# Side-chain swaps in a nanobody against a bacterial thiamine-binding domain protein

The site on this bacterial thiamine-binding protein domain-containing protein posed a problem of mixed chemistry. Its largely helical surface set a few leucines among glutamates, basic residues and amides, so a binder had to cover small nonpolar patches while satisfying the charged and polar groups around them.

Target sequence: MNVMVDLCIVPLGEGTSLSKYIAECTRILRGNGLKTTLHGFGTIIEGDWDEVFDSIKQCHLALHNELGVERITTTIKLGTRTDKAQSAEDKVNAVERLLSKP

Starting nanobody (VHH): QVQLQESGGGLVQSGGSLRLSCAASRNASSLDFMGWYRQAPGNQRELVASINNKGKAYYVDSVKGRFTISRDIAENTVYLQMNSLNPEDTAVYYCKGGRFTSTKIYTYWGKGTQVTVSS

Co-folded model of the target and the binder:
Amino acid sequence: MNVMVDLCIVPLGEGTSLSKYIAECTRILRGNGLKTTLHGFGTIIEGDWDEVFDSIKQCHLALHNELGVERITTTIKLGTRTDKAQSAEDKVNAVERLLSKP
Amino acid sequence: QVQLQESGGGLVQSGGSLRLSCAASRNASSLDFMGWYRQAPGNQRELVASINNKGKAYYVDSVKGRFTISRDIAENTVYLQMNSLNPEDTAVYYCKGGRFTSTKIYTYWGKGTQVTVSS
Repeated sequence: MNVMVDLCIVPLGEGTSLSKYIAECTRILRGNGLKTTLHGFGTIIEGDWDEVFDSIKQCHLALHNELGVERITTTIKLGTRTDKAQSAEDKVNAVERLLSKP
Repeated sequence: QVQLQESGGGLVQSGGSLRLSCAASRNASSLDFMGWYRQAPGNQRELVASINNKGKAYYVDSVKGRFTISRDIAENTVYLQMNSLNPEDTAVYYCKGGRFTSTKIYTYWGKGTQVTVSS
């Protein structure tokens, strides 16, 4: 089953510069073959349900056990659908098409 | 810039032991963490064991008590002692190392070494 996840991983107690942790997580997600799109408040991930959640777990394990992060808070907004295949780009394109008026 | 070279893989009987080694290139900067991952066919690569920049070791539950990670900081080398091996430990084992600054993380992977455990 395909899932679309908006992922926000926040290492706690690591100061205000979190970009290096996001970059490491992005490398892990993309290295597992997942479609990822960075945006201002998180990362859109698209793929098989089990592969997506296993990869999010891998991010936590790497942050904790390699990079020494002690606490992480992660927010996930997820969606699934069974009536048609649709990507995050398809959703954006559908809205943009409605906004385009002569 | 940093090259990692694994050694010590091979074929072993169930219940046996192997010791994996991974050395960073001699002129490389000291690494902040080193560890071992493994990948069986059809699976994602999984973290097996690591030593972080504070010397703390981590083990995935399936290997805890059987595997021991250790590090020679002077030689920039990490070892994985694997005892009580079973066929489910069969995989390609990859060395991972990393170095980080306040703003960036540099990660390096070895080419992998095959471990095969026969029943």

Residues were numbered sequentially along each chain, without an antibody numbering scheme. All structures were computed, and each reported change in binding came from a model's assessment of the predicted interface, not from measurement.

In the starting model, the nanobody's F33, Y37, N52 and K96 surrounded target E66, while its F33, F100 and I105 lay against target L67. Framework residues Q44, R45 and L47 met the target around Q58 and L61. Each variant was built on, and compared with, the best design so far, called the incumbent.

## 1. S29->G and F33->M

Swapping S29->G and F33->M in CDR1 gave a poorer predicted binder. S29 had made no consistent contact, whereas F33 had rested against target E66 and L67. The variant could not be placed reliably. Either the lost ring or a more flexible loop could have been responsible, and the starting design remained the incumbent.

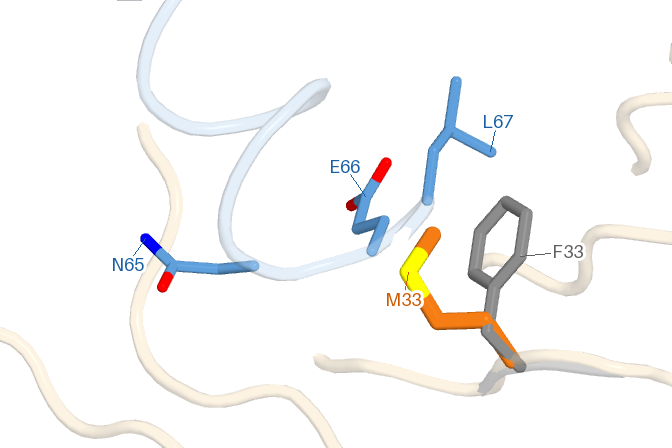
F33->M overlaid on the earlier pose near target N65, E66 and L67, with the old side chain gray, the new one orange and target residues blue. Here and below, any dashes link polar atoms that lie close in one sampled model; the discussion ignores those that don't recur across predictions.

## 2. S50->L

With S50->L in CDR2, the modelled interface deteriorated. The serine had hydrogen-bonded to the backbone of target N65, which a leucine side chain cannot do. No dependable binding geometry emerged, suggesting that this small polar contact helped position the nanobody. The swap was dropped.

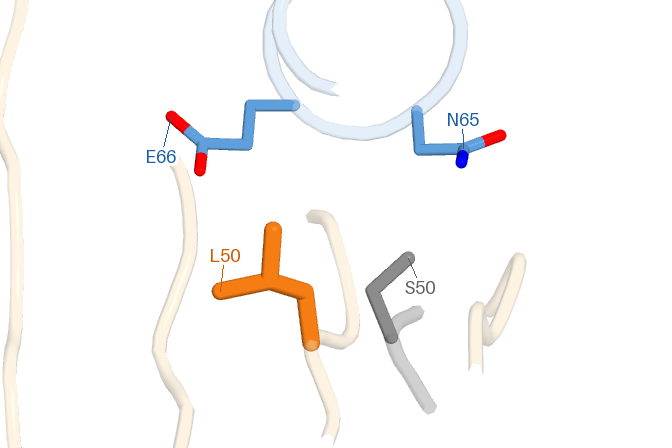
S50->L beside target N65 and E66.

## 3. F33->Y

The CDR1 swap F33->Y was computed to be unfavorable and was not kept. Phenylalanine had contacted target E66 and L67; with tyrosine, the docking became uncertain. Since the two differ only by a hydroxyl, this position apparently had little room or no suitable partner for an added polar group.

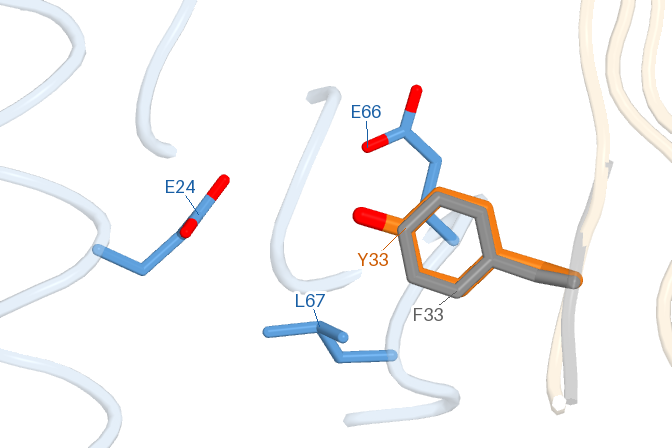
F33->Y overlaid on the earlier pose near target E24, E66 and L67.

## 4. T107->S

T107->S, in CDR3, underperformed in silico. The threonine had only grazed target E24 and R27, yet removing its methyl group left the complex poorly defined. Such marginal contacts did not explain the result, although the branched side chain may have supported the loop's shape. T107 stayed.

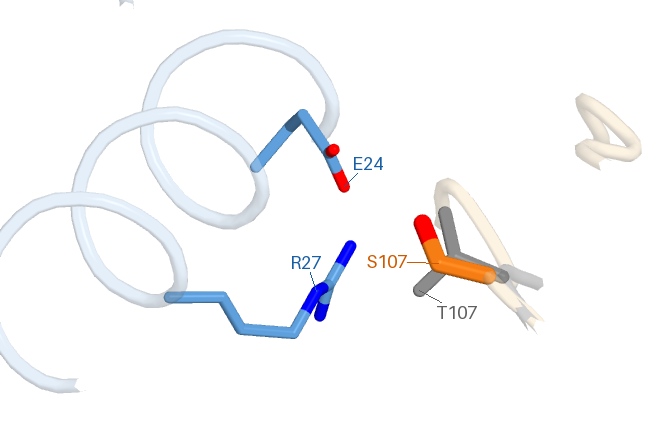
T107->S overlaid on the earlier pose near target E24 and R27.

## 5. Y58->F and I105->P

Computed binding went down when Y58->F in CDR2 was paired with I105->P in CDR3. Y58 had lain against target N65, and I105 against target K20, E24 and L67. The model found no convincing arrangement for the variant, which was discarded. Proline restricts the backbone and removes its NH, but its effect could not be separated from that of the lost tyrosine hydroxyl.

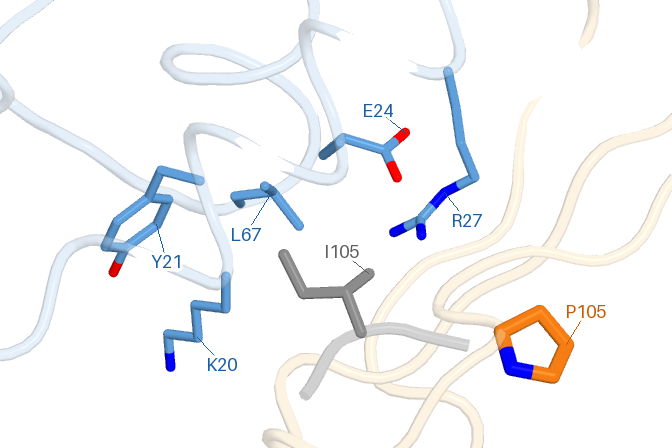
I105->P overlaid on the earlier pose near target K20, Y21, E24, R27 and L67.

## 6. T103->D

The modelled interface improved with T103->D in CDR3, and this variant became the incumbent. Both threonine and aspartate made only glancing contact with target K20, so direct contacts did not account for the gain. A carboxylate near that lysine may have offered electrostatic attraction, though no salt bridge was seen.

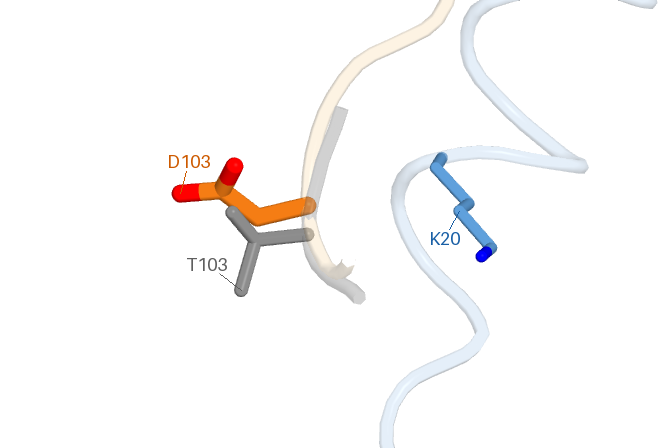
T103->D beside target K20.

## 7. F33->M

Introduced alone into the new incumbent, F33->M produced a much poorer predicted binder and was rejected. The CDR1 ring had sat against target E66, and methionine yielded no reliable placement. Hydrophobic character was apparently insufficient here, with the flat, rigid ring fitting in a way that a flexible chain could not.

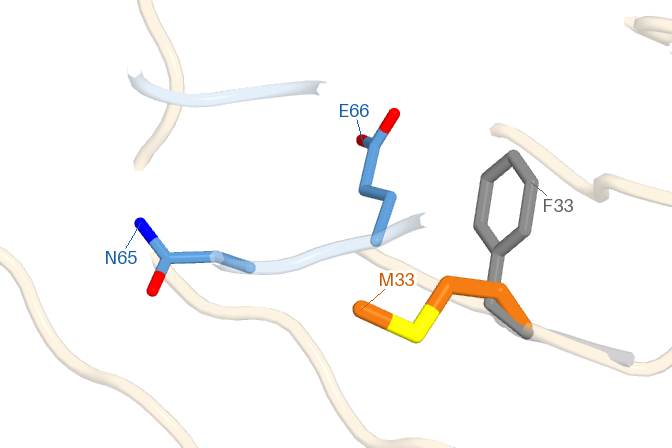
F33->M overlaid on the earlier pose near target N65 and E66.

## 8. D103->Y and I105->F

Together, the CDR3 swaps D103->Y and I105->F were computed to be strongly unfavorable. D103 had skirted target K20, while I105 had contacted target K20 and L67. The variant's orientation was unresolved. Added aromatic bulk may have crowded the loop, and the negative charge was also gone, but neither cause was isolated. Neither swap was retained.

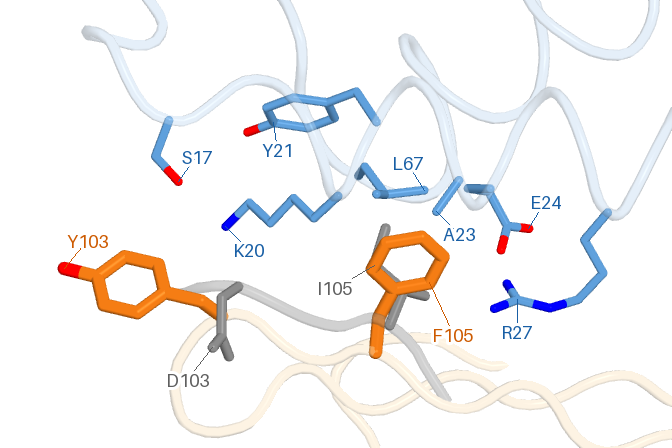
I105->F and D103->Y overlaid on the earlier pose near target S17, K20, Y21, A23, E24, R27 and L67.

## 9. S102->N and T107->Y

A variant carrying S102->N and T107->Y in CDR3 underperformed badly in silico and was set aside. S102 had brushed target S17 and K20, and T107 had brushed target E24. With no trustworthy complex for the variant, these light contacts explained little, though the result echoed the earlier sensitivity of position 107.

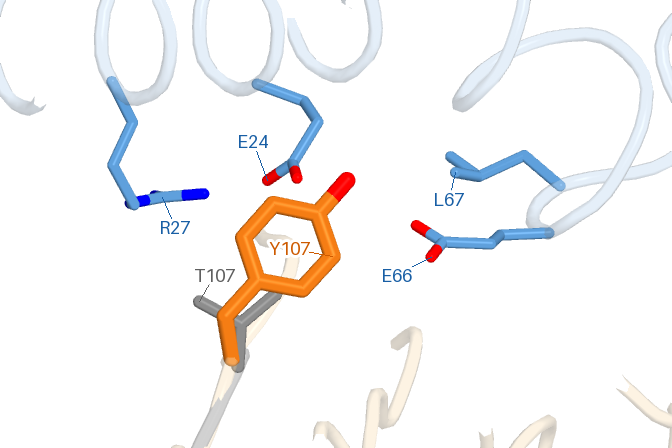
T107->Y overlaid on the earlier pose near target E24, R27, E66 and L67.

## 10. F33->V and Y58->F

F33->V in CDR1 with Y58->F in CDR2 sent computed binding sharply down. F33 had covered part of target E66, and Y58 had lain across target L61 and N65; the replacements could not be located with confidence. Valine's short reach was a plausible cause, but the missing hydroxyl may also have mattered. The incumbent stood.

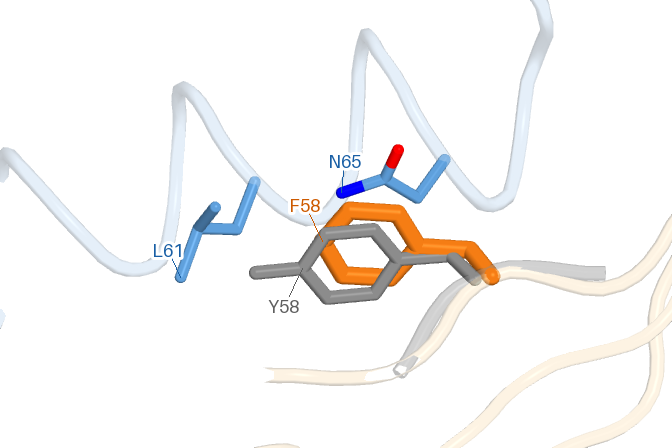
Y58->F overlaid on the earlier pose near target L61 and N65.

## 11. K54->N

After K54->N in CDR2, computed binding was essentially unchanged. The lysine had formed a salt bridge with target E70, whereas asparagine made no persistent contact. That ion pair therefore seemed to contribute little in this incumbent, as is common where water competes for charged groups. K54 was kept.

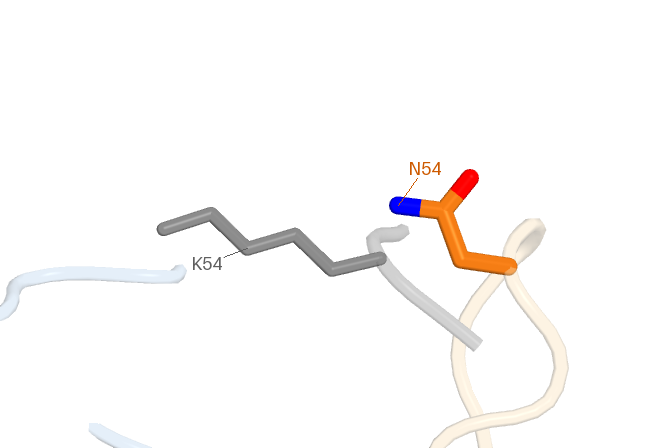
K54->N with the old binder overlaid on the new pose, where no target residue is close enough to be drawn.

## 12. F33->Y and T107->D

The modelled interface deteriorated severely with F33->Y in CDR1 and T107->D in CDR3. F33 had contacted target E66, and T107 had lain at the fringe of target E24. The variant had no well-defined docking and was abandoned. Aspartate might have been repelled by E24, but F33->Y had already been unfavorable alone, so repulsion was not established.

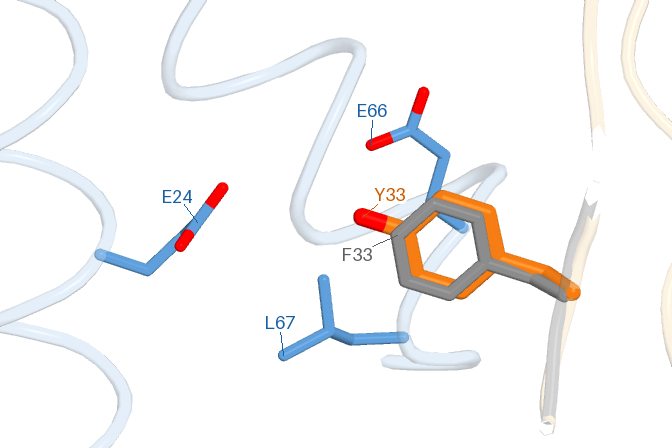
F33->Y overlaid on the earlier pose near target E24, E66 and L67.

## 13. I105->T

The single CDR3 swap I105->T made a far poorer predicted binder. Isoleucine had nestled against target K20 and L67, while threonine left the placement in doubt. Threonine preserves the branching but is shorter and polar, which suggested a need for nonpolar surface against the leucine and the lysine's hydrocarbon stem. I105 remained.

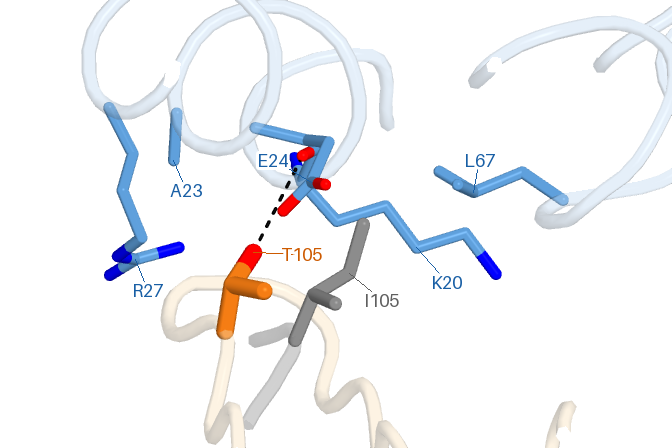
I105->T among target K20, A23, E24, R27 and L67.

## 14. F100->L and S102->N

Combining F100->L and S102->N in CDR3 gave a variant that greatly outperformed the incumbent in silico and replaced it. Leucine maintained the contact that phenylalanine had made with target L67. S102 had only skimmed target S17 and K20, whereas N102 formed a hydrogen bond to K20 through its own backbone.

CDR2 also engaged more closely. Its N52 gained a hydrogen bond to the backbone of target H64 and contact with target N65, and its N53 paired backbone to backbone with target E66. The smaller leucine or a reshaped loop may have let the nanobody settle differently, but neither swap could be credited alone. In hindsight, T107->Y looked the likelier liability in variant 9.

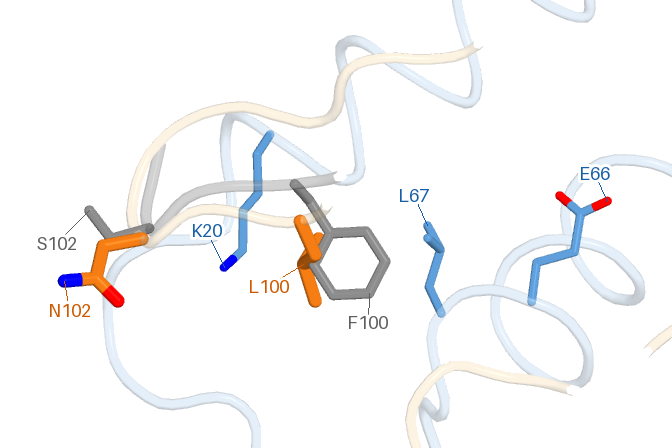
F100->L and S102->N near target K20, E66 and L67.

## 15. S50->F and N53->I

The CDR2 pair S50->F and N53->I was computed to be unfavorable and was not adopted. F50 lay against target E66 but gave up serine's hydrogen bond to the backbone of target N65. I53 preserved the main-chain bond to E66 and the contact with target L67, while losing asparagine's hydrogen bonds to the backbone of L67 and target G68.

Elsewhere, the nanobody's N52 lost its bond to target H64, while its L47 and I105 gained contact with target E66 and E24, respectively. The extra packing apparently did not repay the lost hydrogen bonds.

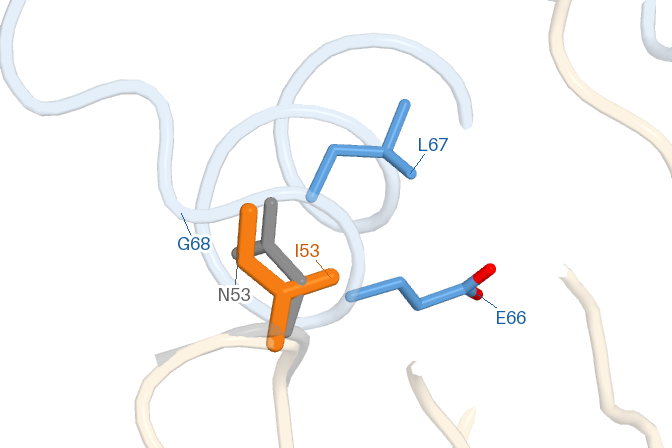
N53->I beside target E66, L67 and G68.

## 16. F33->Y and L100->Y

Computed binding fell steeply with F33->Y in CDR1 and L100->Y in CDR3. Both original side chains had rested against target L67, with F33 also meeting target E66. No credible arrangement was found for the tyrosines. Hydroxyls may have suited this nonpolar patch poorly, although F33->Y might have sufficed to cause the loss. The incumbent was unchanged.

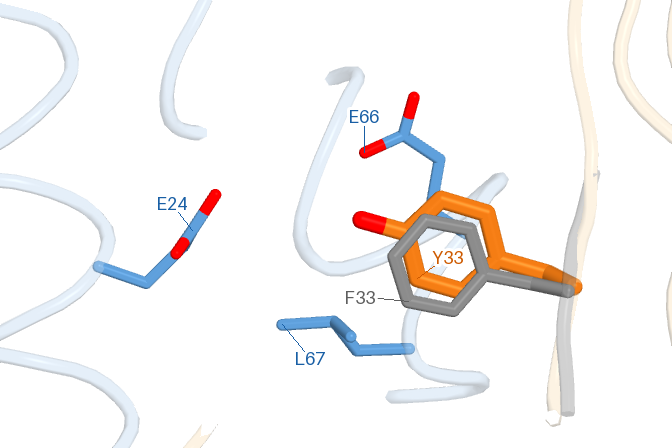
F33->Y overlaid on the earlier pose near target E24, E66 and L67.

## 17. K54->H and Y58->R

With K54->H and Y58->R in CDR2, the modelled interface deteriorated markedly, and the pair was dropped. K54 had contacted target G68, hydrogen-bonded to its backbone and formed a salt bridge with target E70. Y58 had covered target L61 and N65. The variant's position was indeterminate. The earlier tolerance of K54->N pointed tentatively to the lost tyrosine, but K54 had since acquired its G68 contacts.

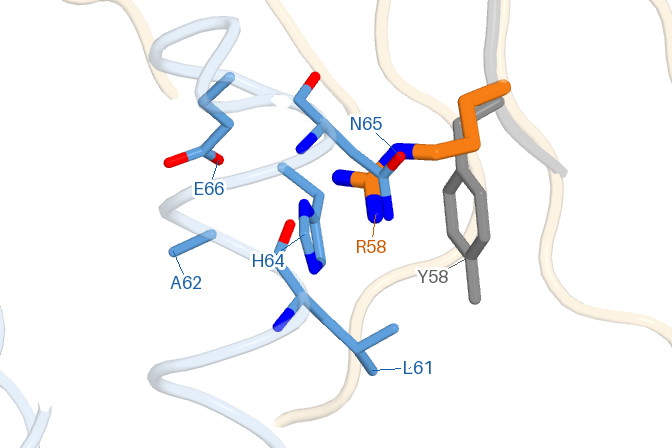
Y58->R overlaid on the earlier pose near target L61, A62, H64, N65 and E66.

## 18. K96->D

Reversing a CDR3 charge through K96->D was computed to be highly unfavorable. The lysine had formed salt bridges with target E24 and E66. Aspartate placed a like charge near both, and a new salt bridge with target R27 apparently did not compensate.

The framework shifted too: Q44 and R45 exchanged hydrogen bonds with target Q58 for bonds with target N32, and the L47 backbone bonded to Q58 instead. The nanobody's N52 lost its bond to target H64. Repulsion probably drove this rearrangement, and K96 was retained.

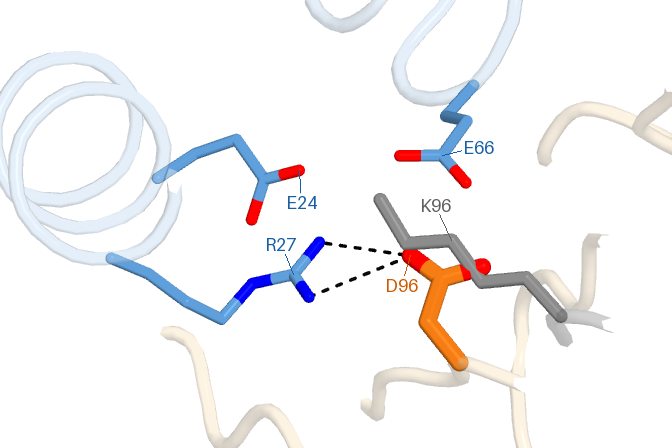
K96->D among target E24, R27 and E66.

## 19. F33->W and K54->S

F33->W in CDR1 with K54->S in CDR2 underperformed by a wide margin in silico and was rejected. F33 had fitted against target E66 and L67, and K54 had reached target G68 and E70. The variant could not be docked convincingly. Tryptophan may have been too large, or serine too short to replace lysine; the pairing left this open.

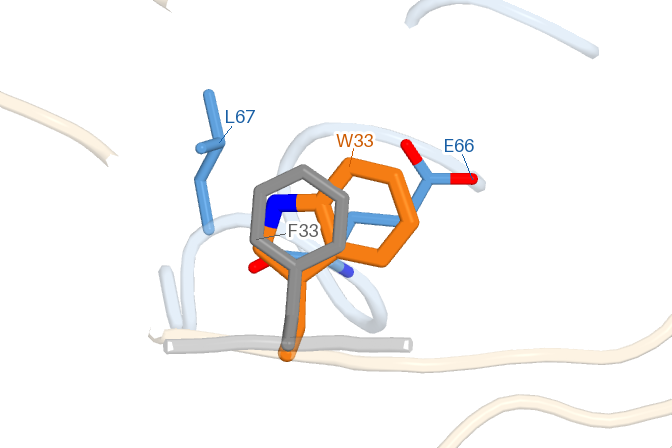
F33->W beside target E66 and L67.

## The final design and the target's preferences

Variant 14 was the best overall, carrying T103->D, F100->L and S102->N. It was a far better predicted binder than the starting nanobody, although its modelled interface was only moderately confident.

Final sequence: QVQLQESGGGLVQSGGSLRLSCAASRNASSLDFMGWYRQAPGNQRELVASINNKGKAYYVDSVKGRFTISRDIAENTVYLQMNSLNPEDTAVYYCKGGRLTNDKIYTYWGKGTQVTVSS

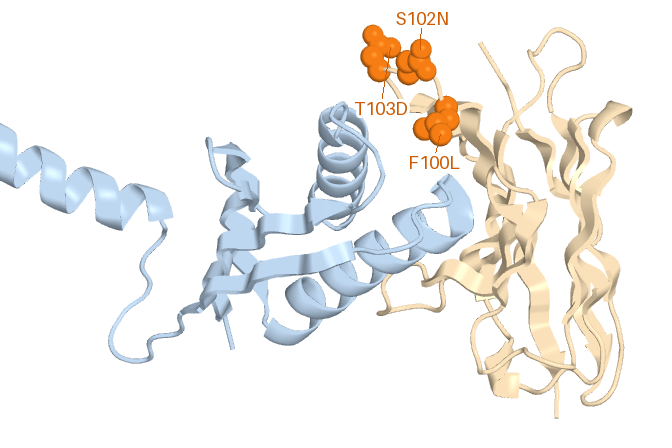
The final complex, with the target pale blue, the binder pale orange and side chains that differ from the start shown as orange spheres.

The predictions favored closely fitted nonpolar side chains around target L67: phenylalanine at nanobody position 33, isoleucine at 105, and leucine at 100, the last tested together with asparagine at 102. They also favored a positive charge at 96 between target E24 and E66, and aspartate at 103 near target K20.

Along the target backbone from H64 to G68, the preferred design used the nanobody's small polar residues S50, N52 and N53. Its Y58 covered target L61 and N65, though that position was never varied alone. Framework residues Y37, Q44, R45 and L47 contributed contacts but went untested, and the K54 salt bridge appeared dispensable when examined in isolation.

The predictions argued against replacing the nanobody's F33, shortening I105 to a polar residue, exchanging CDR2 hydrogen bonds for hydrophobic bulk, or disturbing T107 despite its slight contact. They also disfavored a negative charge at position 96, between the target's glutamates.